Substitutions in a nanobody designed against a DUF1259 domain-containing protein

The target is a DUF1259 domain-containing protein from Bacillota, possibly a single domain of it.

Target sequence: MTTICRGFLLESIKMNGTDIPPSMGVSQAINFQTEGQKAATTGDFVLTANKVNPVVRTLKEYGIAVTALRSHMLTETPRLFFMHFWAVDNPDKLAYGLRKALGLTNTIM

Starting nanobody, numbered sequentially: QVQLQESGGGTVQPGGSLKLSCSAAPEFNFDFYSRGWFRQAPGQEREFVAGIDSLTGRPYYADSVKGRFTISRDNAMNAVYLQMNSVKAEDTAVYYCAAYFILSLKFDPSRAAYWGQGTQVTVSS

Predicted structure:
Amino acid sequence: MTTICRGFLLESIKMNGTDIPPSMGVSQAINFQTEGQKAATTGDFVLTANKVNPVVRTLKEYGIAVTALRSHMLTETPRLFFMHFWAVDNPDKLAYGLRKALGLTNTIM
Amino acid sequence: QVQLQESGGGTVQPGGSLKLSCSAAPEFNFDFYSRGWFRQAPGQEREFVAGIDSLTGRPYYADSVKGRFTISRDNAMNAVYLQMNSVKAEDTAVYYCAAYFILSLKFDPSRAAYWGQGTQVTVSS
């Protein structure tokens, strides 16, 4: 079973004073696929700077690898970072870890 | 096609009790979905009633039903229940079951993955 979840940031994002609507790709994206007794998950968190370290710590606590981190744009306000992740593990453990990490963000899922 | 099926609706006197059930289609494993109840009276928007988090078992209630309604689940039967006690006229509505992927943080009606067809509850003297 494959599930794709998108979460939208509630922060107001601006590029040089112009509002960037959430539809322009500023969203959490989580792919979750169950395979027997395991699940695979990958996707992106979209984070303000102060959320990066707490989210990394939470993901690592649940065995979810942080595979990339990049800035979104050079001049946006607030600064946003995209964090890629990957794991194959027990579905409940991964779901719990992802739920906890999402709870650290200002997101509507 | 996912099929959530509500049952247990009917007519009940004010102050009475009624128990609603939400059954899931056998081809779907709802272990990764939380289920909740919404209701809609004629001319009104669908409003949250109660939900239960499938990972933790923690229940959530709208303020209007706290202390009167109880949400529960039976994992063996793959069912979620709404025990309605001390019912009032304003509880008259069509009650809908909804399912949310476990990564949802809120029971927001715009984010439901699946809906049932509804069951009517009428509170009348």
């Amino acid at each position: 079973m494959t599930t794709i979840c998108r979460g939208f940031l509630l922060e107001s994002i601006k590029m040089n004073g112009t509002d960037i609507p959430p539809s322009m790709g500023v969203s959490q994206a989580i792919n979750f696929q169950t395979e027997g007794q395991k699940a695979a998950t990958t996707g992106d968190f979209v984070l303000t700077a102060n959320k990066v370290n707490p989210v990394v710590r939470t993901l690592k606590e649940y065995g979810i690898a942080v595979t990339a981190l990049r800035s979104h744009m050079l001049t946006e306000t607030p600064r946003l970072f995209f964090m890629h992740f990957w794991a194959v593990d027990n579905p409940d453990k991964l779901a719990y870890g992802l739920r906890k990490a999402l709870g650290l963000t200002n997101t509507i899922m | 096609q996912v099929q959530l099926q509500e049952s247990g609706g009917g007519t009940v006197q004010p102050g009475g009790s009624l128990k609603l059930s939400c059954s899931a289609a056998p081809e779907f494993n709802f272990d990764f979905y939380s289920r909740g109840w919404f209701r809609q009276a004629p001319g009104q928007e669908r409003e949250f009633v109660a939900g239960i988090d499938s990972l933790t078992g923690r229940p959530y209630y709208a303020d209007s039903v706290k202390g009167r309604f109880t949400i529960s689940r039976d994992n063996a039967m793959n069912a979620v229940y709404l025990q309605m006690n001390s019912v009032k006229a304003e509880d008259t509505a069509v009650y809908y079951c909804a399912a949310y992927f476990i990564l949802s943080l809120k029971f927001d009606p715009s984010r439901a993955a699946y809906w049932g067809q509804g069951t009517q509850v009428t509170v009348s003297s």

Every structure and binding outcome described here is a computational prediction, not a measurement.

In round 1, D53T in the binder's CDR2 is predicted to hinder binding. Neither this variant nor the starting design settles into a reliable pose, so no contact explains the difference. The starting design remains the baseline.

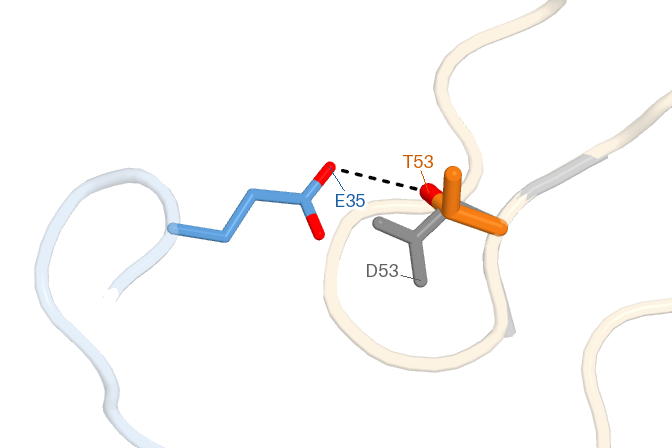
D53T near target Glu35, with the old side chain in gray, the new one in orange and target residues in blue. Throughout, dashed lines are the polar contacts of just the one model drawn; the description keeps to bonds found in a majority of the models.

In round 2, D31R in CDR1 seems, in the model, to help binding. A credible pose emerges, in which binder Arg31 rests against target Pro91 and forms a salt bridge with Asp92. Reversing the charge probably suits this acidic spot on the target helix. The variant becomes the baseline.

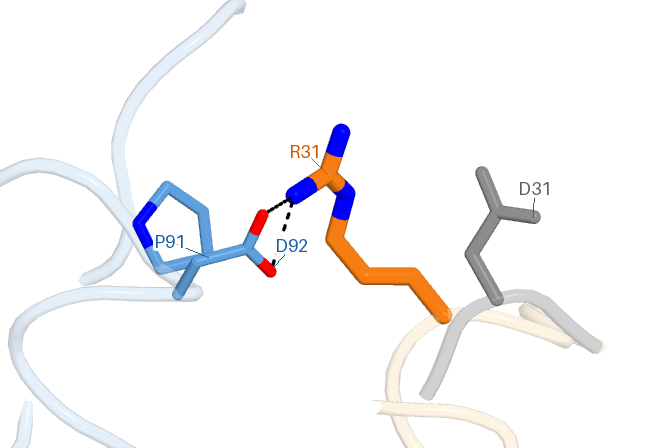
D31R with target Pro91 and Asp92.

In round 3, the F32I variant has a stronger predicted hold on the target. The binder's Phe32, in CDR1, lay against the target's Phe32, Thr34, Ala39 and Pro91, whereas Ile32 sits on Asp92 and Ala95. Binder Asn29 and the Arg31 backbone gain hydrogen bonds to target Asp92 and Tyr96, respectively, and binder Phe101 reaches Ala95, although Leu55 and Arg111 give up some packing. The smaller side chain may let CDR1 fit the helix more closely. F32I joins the baseline.

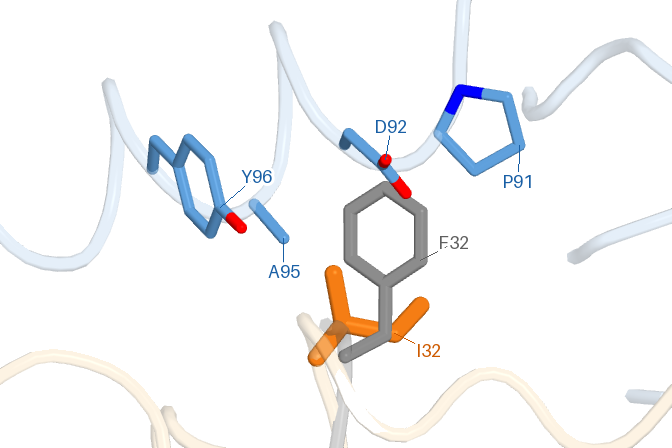
F32I with target Pro91, Asp92, Ala95 and Tyr96.

Given R31M+D53T, the round 4 variant is expected to fall far short of the baseline. It has no dependable pose. The pair removes two salt bridges, from binder Arg31 to target Asp92 and from binder Asp53 to target Arg99, and their separate costs cannot be resolved here.

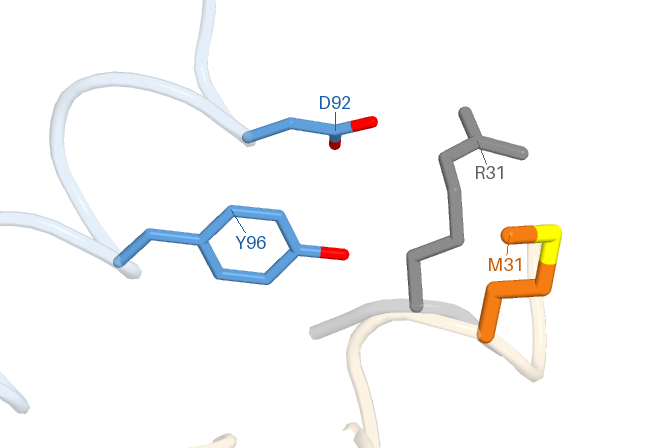
R31M with target Asp92 and Tyr96.

With D53L installed in round 5, the nanobody is predicted to be a greatly inferior binder. Leucine is close to aspartate in size but cannot pair with target Arg99, and the pose becomes uncertain. This suggests that the negative charge at binder position 53 matters in its own right.

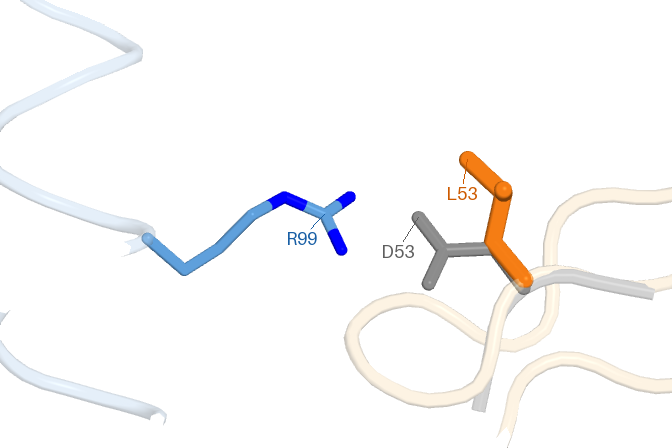
D53L with target Arg99.

In round 6, modelled engagement of the target by the F101S variant wanes. Binder Phe101, in CDR3, covers target Thr3, Cys5, Phe32 and Ala95, while serine only grazes Cys5. Both CDR1 hydrogen bonds also disappear, and new packing elsewhere does not compensate. The ring appears to fill a largely nonpolar space between the target's strands and helix.

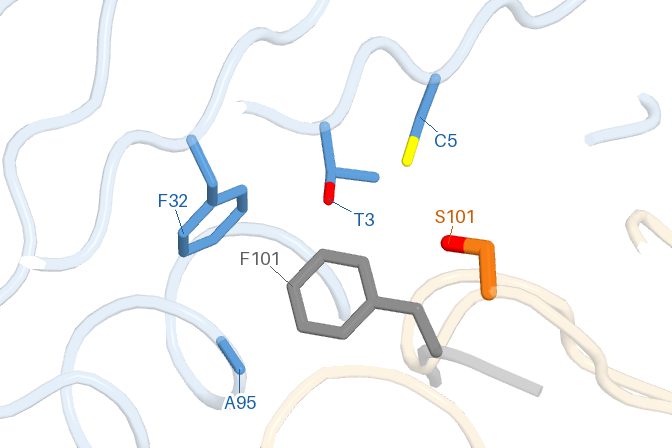
F101S with target Thr3, Cys5, Phe32 and Ala95.

In round 7, N29S in CDR1 is predicted to hinder binding. Binder Asn29 hydrogen-bonds to target Asp92, which the shorter serine scarcely reaches. The bond between the Arg31 backbone and target Tyr96 goes too, although binder Ile32 gains contact with Pro91. The amide probably helps hold the loop in place.

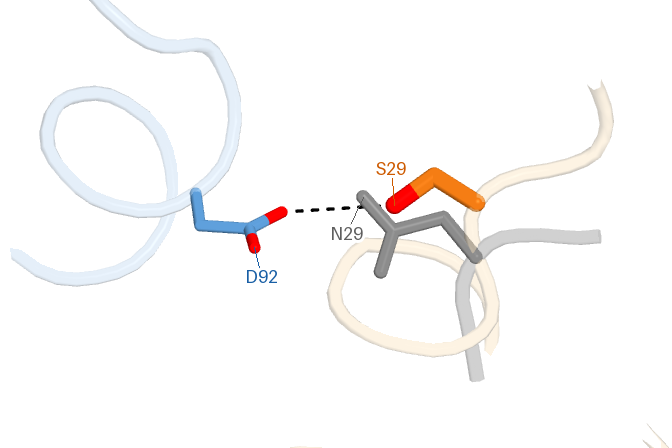
N29S with target Asp92.

In round 8, R31H+L105Q appears from the prediction to hurt binding. Binder His31 retains contact with target Asp92, but a hydrogen bond replaces the salt bridge. In CDR3, Leu105 lay against target Arg99 and Met109, whereas glutamine only brushes Arg99. The pose shifts and binder Phe101 leaves Ala95. Either substitution could be responsible.

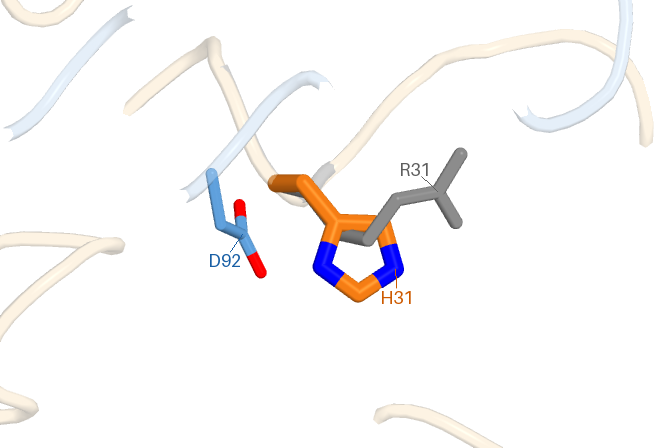
R31H with target Asp92.

In round 9, the I102D variant has a much weaker computed hold on the target. Binder Ile102, in CDR3, lies on target Ala95 and Tyr96 and makes a backbone hydrogen bond to Arg99. With aspartate there, no reliable pose remains, plausibly because a charge is costly to bury against this part of the helix.

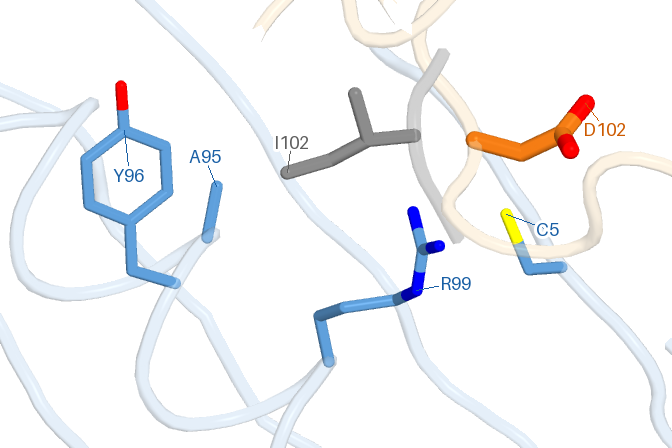
I102D with target Cys5, Ala95, Tyr96 and Arg99.

Given I102E, the round 10 variant is likewise expected to fall far below the baseline. The longer acid does not restore a credible pose, despite the nearby target Arg99. Binder position 102 seems to need nonpolar packing more than an opposite charge.

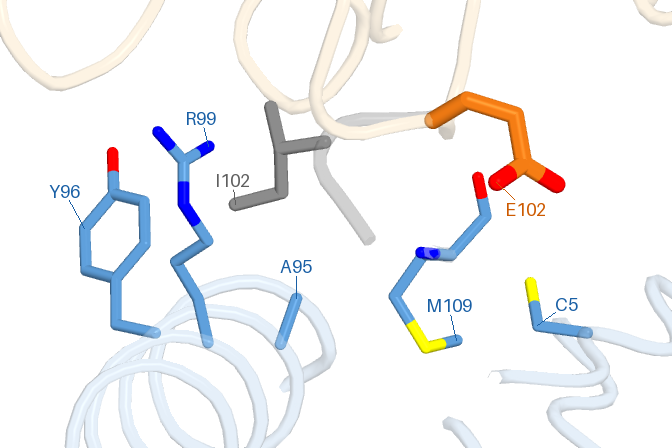
I102E with target Cys5, Ala95, Tyr96, Arg99 and Met109.

With L105E installed in round 11, the nanobody is predicted to be an inferior binder. Leucine's packing on target Arg99 and Met109 gives way to a main-chain hydrogen bond with Met109, and no salt bridge forms. CDR1 also loses both hydrogen bonds as Ile32 moves toward target Phe32 and Pro91, though binder Tyr33 gains one to Thr3. In this setting, the new contacts apparently do not repay those lost.

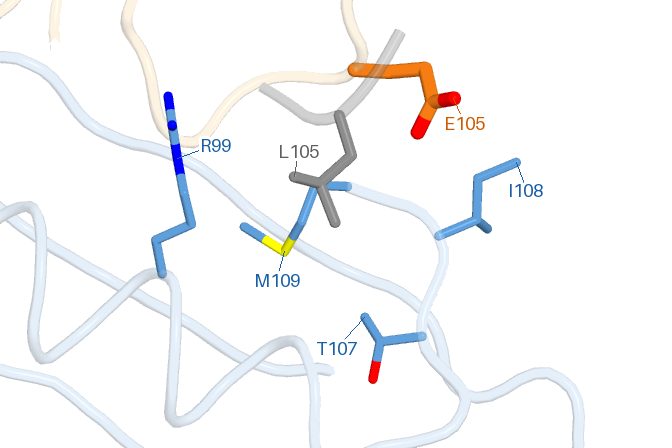
L105E with target Arg99, Thr107, Ile108 and Met109.

In round 12, predicted engagement by the R31P+I32E variant drops sharply, and the pose is no longer well defined. Proline cannot form the binder's salt bridge with target Asp92 and constrains the loop, while Glu32 brings a like charge to where isoleucine touched Asp92 and Ala95. Either could disrupt CDR1.

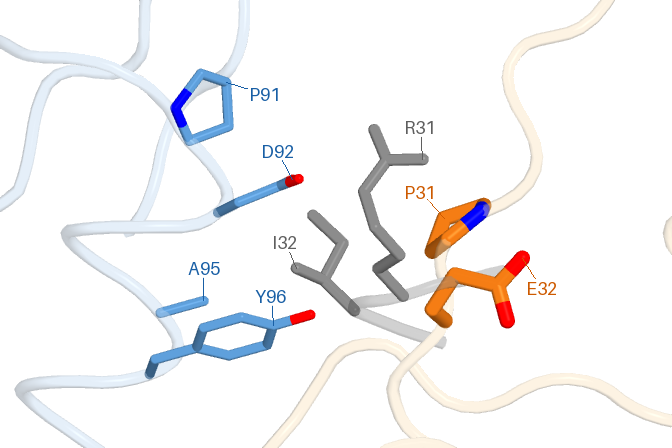
R31P+I32E with target Pro91, Asp92, Ala95 and Tyr96.

In round 13, F101W+L103Y is predicted to hinder binding severely, leaving no trustworthy pose. In the baseline, binder Leu103 nestles among target Ile30, Leu98, Arg99 and Leu102, close to the patch that binder Phe101 covers. Enlarging both CDR3 residues may overfill this region, but neither substitution is tested alone.

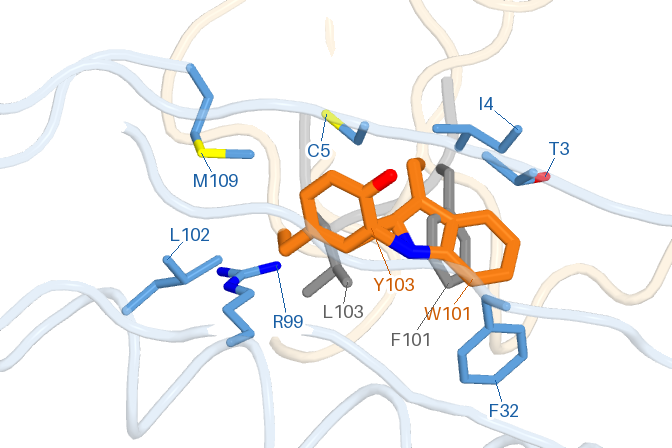
F101W+L103Y with target Thr3, Ile4, Cys5, Phe32, Arg99, Leu102 and Met109.

In round 14, I102L seems to hurt binding in the model. The leucine contacts target Ile30, Ala95, Arg99 and Leu102, but loses isoleucine's Tyr96 contact and backbone hydrogen bond. The pose shifts, pulling binder Phe101 off Ala95 and Leu103 off Ile30, while CDR1 picks up target Met1 and Phe32. Side-chain shape therefore appears to matter here as well as hydrophobicity.

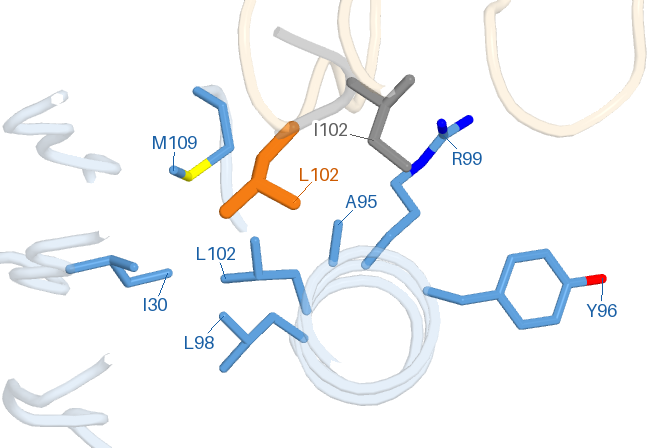
I102L with target Ile30, Ala95, Tyr96, Leu98, Arg99, Leu102 and Met109.

In round 15, the N29E variant has a weaker predicted hold. Binder Glu29 lies against target Thr34 instead of bonding to Asp92, which probably repels it. Binder Ile32 leaves Asp92 and Ala95 for target Phe32, and Arg31 loses its bond to Tyr96. As with serine, replacing the asparagine seems to unsettle its neighbors.

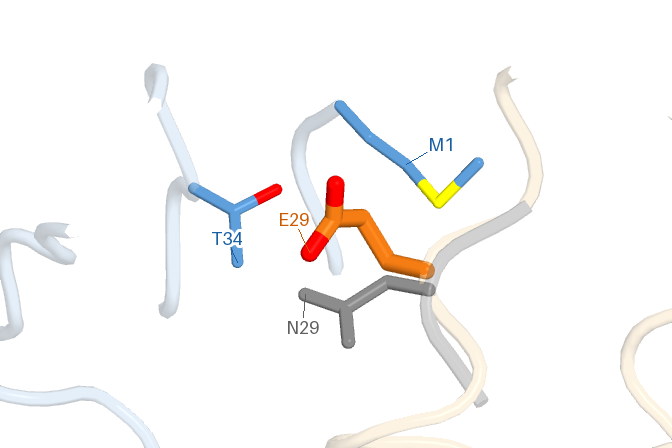
N29E with target Met1 and Thr34.

Given F101D, the round 16 variant is expected to fall short of the baseline. The binder adopts a different pose, in which Asp101 makes no lasting contact with the target. Together with F101S, this suggests that a small polar residue cannot stand in for the ring on target Thr3, Cys5, Phe32 and Ala95.

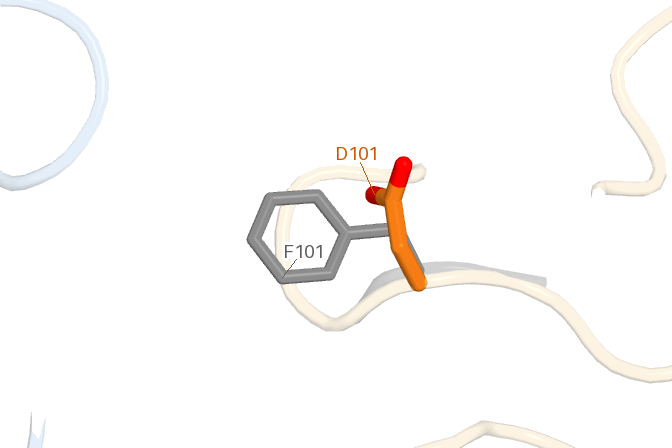
F101D, with no target residue close enough to be drawn.

With R111E installed in round 17, the nanobody is predicted to be a roughly equivalent binder. Arg111, in CDR3, hydrogen-bonds to the backbone of target Met109, while glutamate finds no stable partner. That bond evidently contributes little, and the baseline is kept.

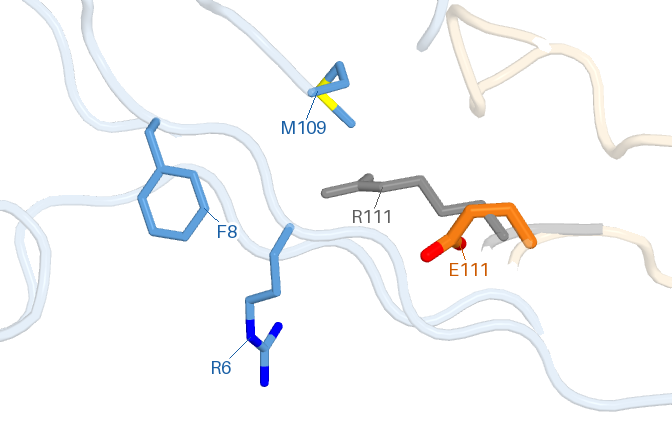
R111E with target Arg6, Phe8 and Met109.

In round 18, computed engagement by the S104W variant intensifies greatly. Binder Ser104, in CDR3, only skims target Met109, whereas tryptophan lies against both Cys5 and Met109. Binder Ile32 also gains contact with Pro91. The broad indole ring probably covers sulfur-containing, nonpolar surface that serine left unused. S104W enters the baseline.

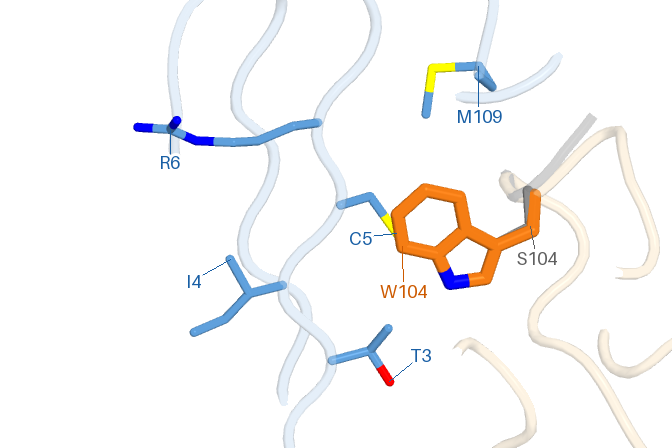
S104W with target Thr3, Ile4, Cys5, Arg6 and Met109.

In round 19, L55F+L105E is predicted to help binding. In CDR2, Phe55 keeps leucine's contacts with target Tyr96 and Arg99 and extends to Lys100, as may suit a ring beside aromatic and basic side chains. Binder Glu105 now preserves the packing on Arg99 and Met109 and adds a salt bridge with Arg99. L105E alone was unfavorable in round 11, so Trp104 or Phe55 may position it differently, but the gain cannot be assigned to either substitution. Both are carried forward.

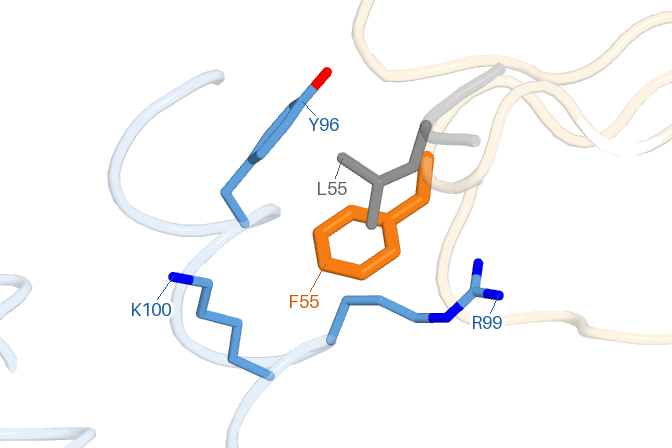
L55F with target Tyr96, Arg99 and Lys100.

The best design overall carries D31R+F32I+L55F+S104W+L105E. It has a confidently modelled interface and is predicted to bind far better than the starting nanobody.

Final sequence: QVQLQESGGGTVQPGGSLKLSCSAAPEFNFRIYSRGWFRQAPGQEREFVAGIDSFTGRPYYADSVKGRFTISRDNAMNAVYLQMNSVKAEDTAVYYCAAYFILWEKFDPSRAAYWGQGTQVTVSS

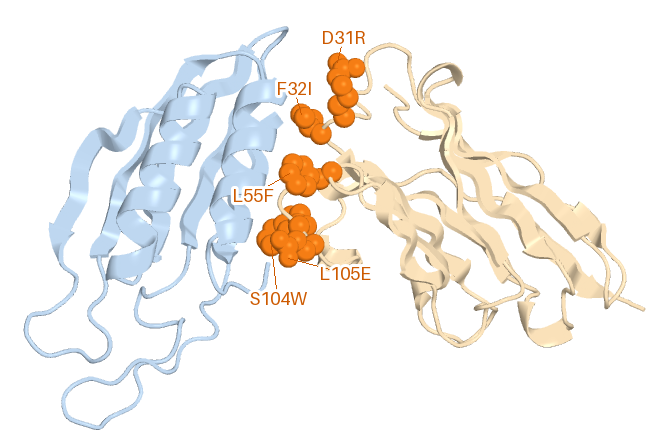
The final complex, with the target in pale blue, the binder in pale orange and side chains that differ from the start as orange spheres.

Against this target, the predictions favor a nonpolar CDR3 core flanked by complementary charges. Binder Phe101, Ile102 and Leu103 fill the region between the helix spanning target Pro91 to Leu102 and the strands bearing Cys5, Ile30 and Phe32, and a large aromatic residue at binder position 104 extends the cover to Met109. Near target Asp92, they favor asparagine at binder position 29, arginine at 31 and a compact hydrophobic residue at 32. Around target Arg99, they favor aspartate at binder position 53 and, as a pair in the presence of Trp104, phenylalanine at 55 with glutamate at 105. Position 111 tolerates charge reversal.

The predictions disfavor acids at binder positions 29, 101 and 102, serine at 29 or 101, loss of the charge at 53, and enlargement of 101 and 103 together. Even leucine in place of Ile102 is expected to weaken binding.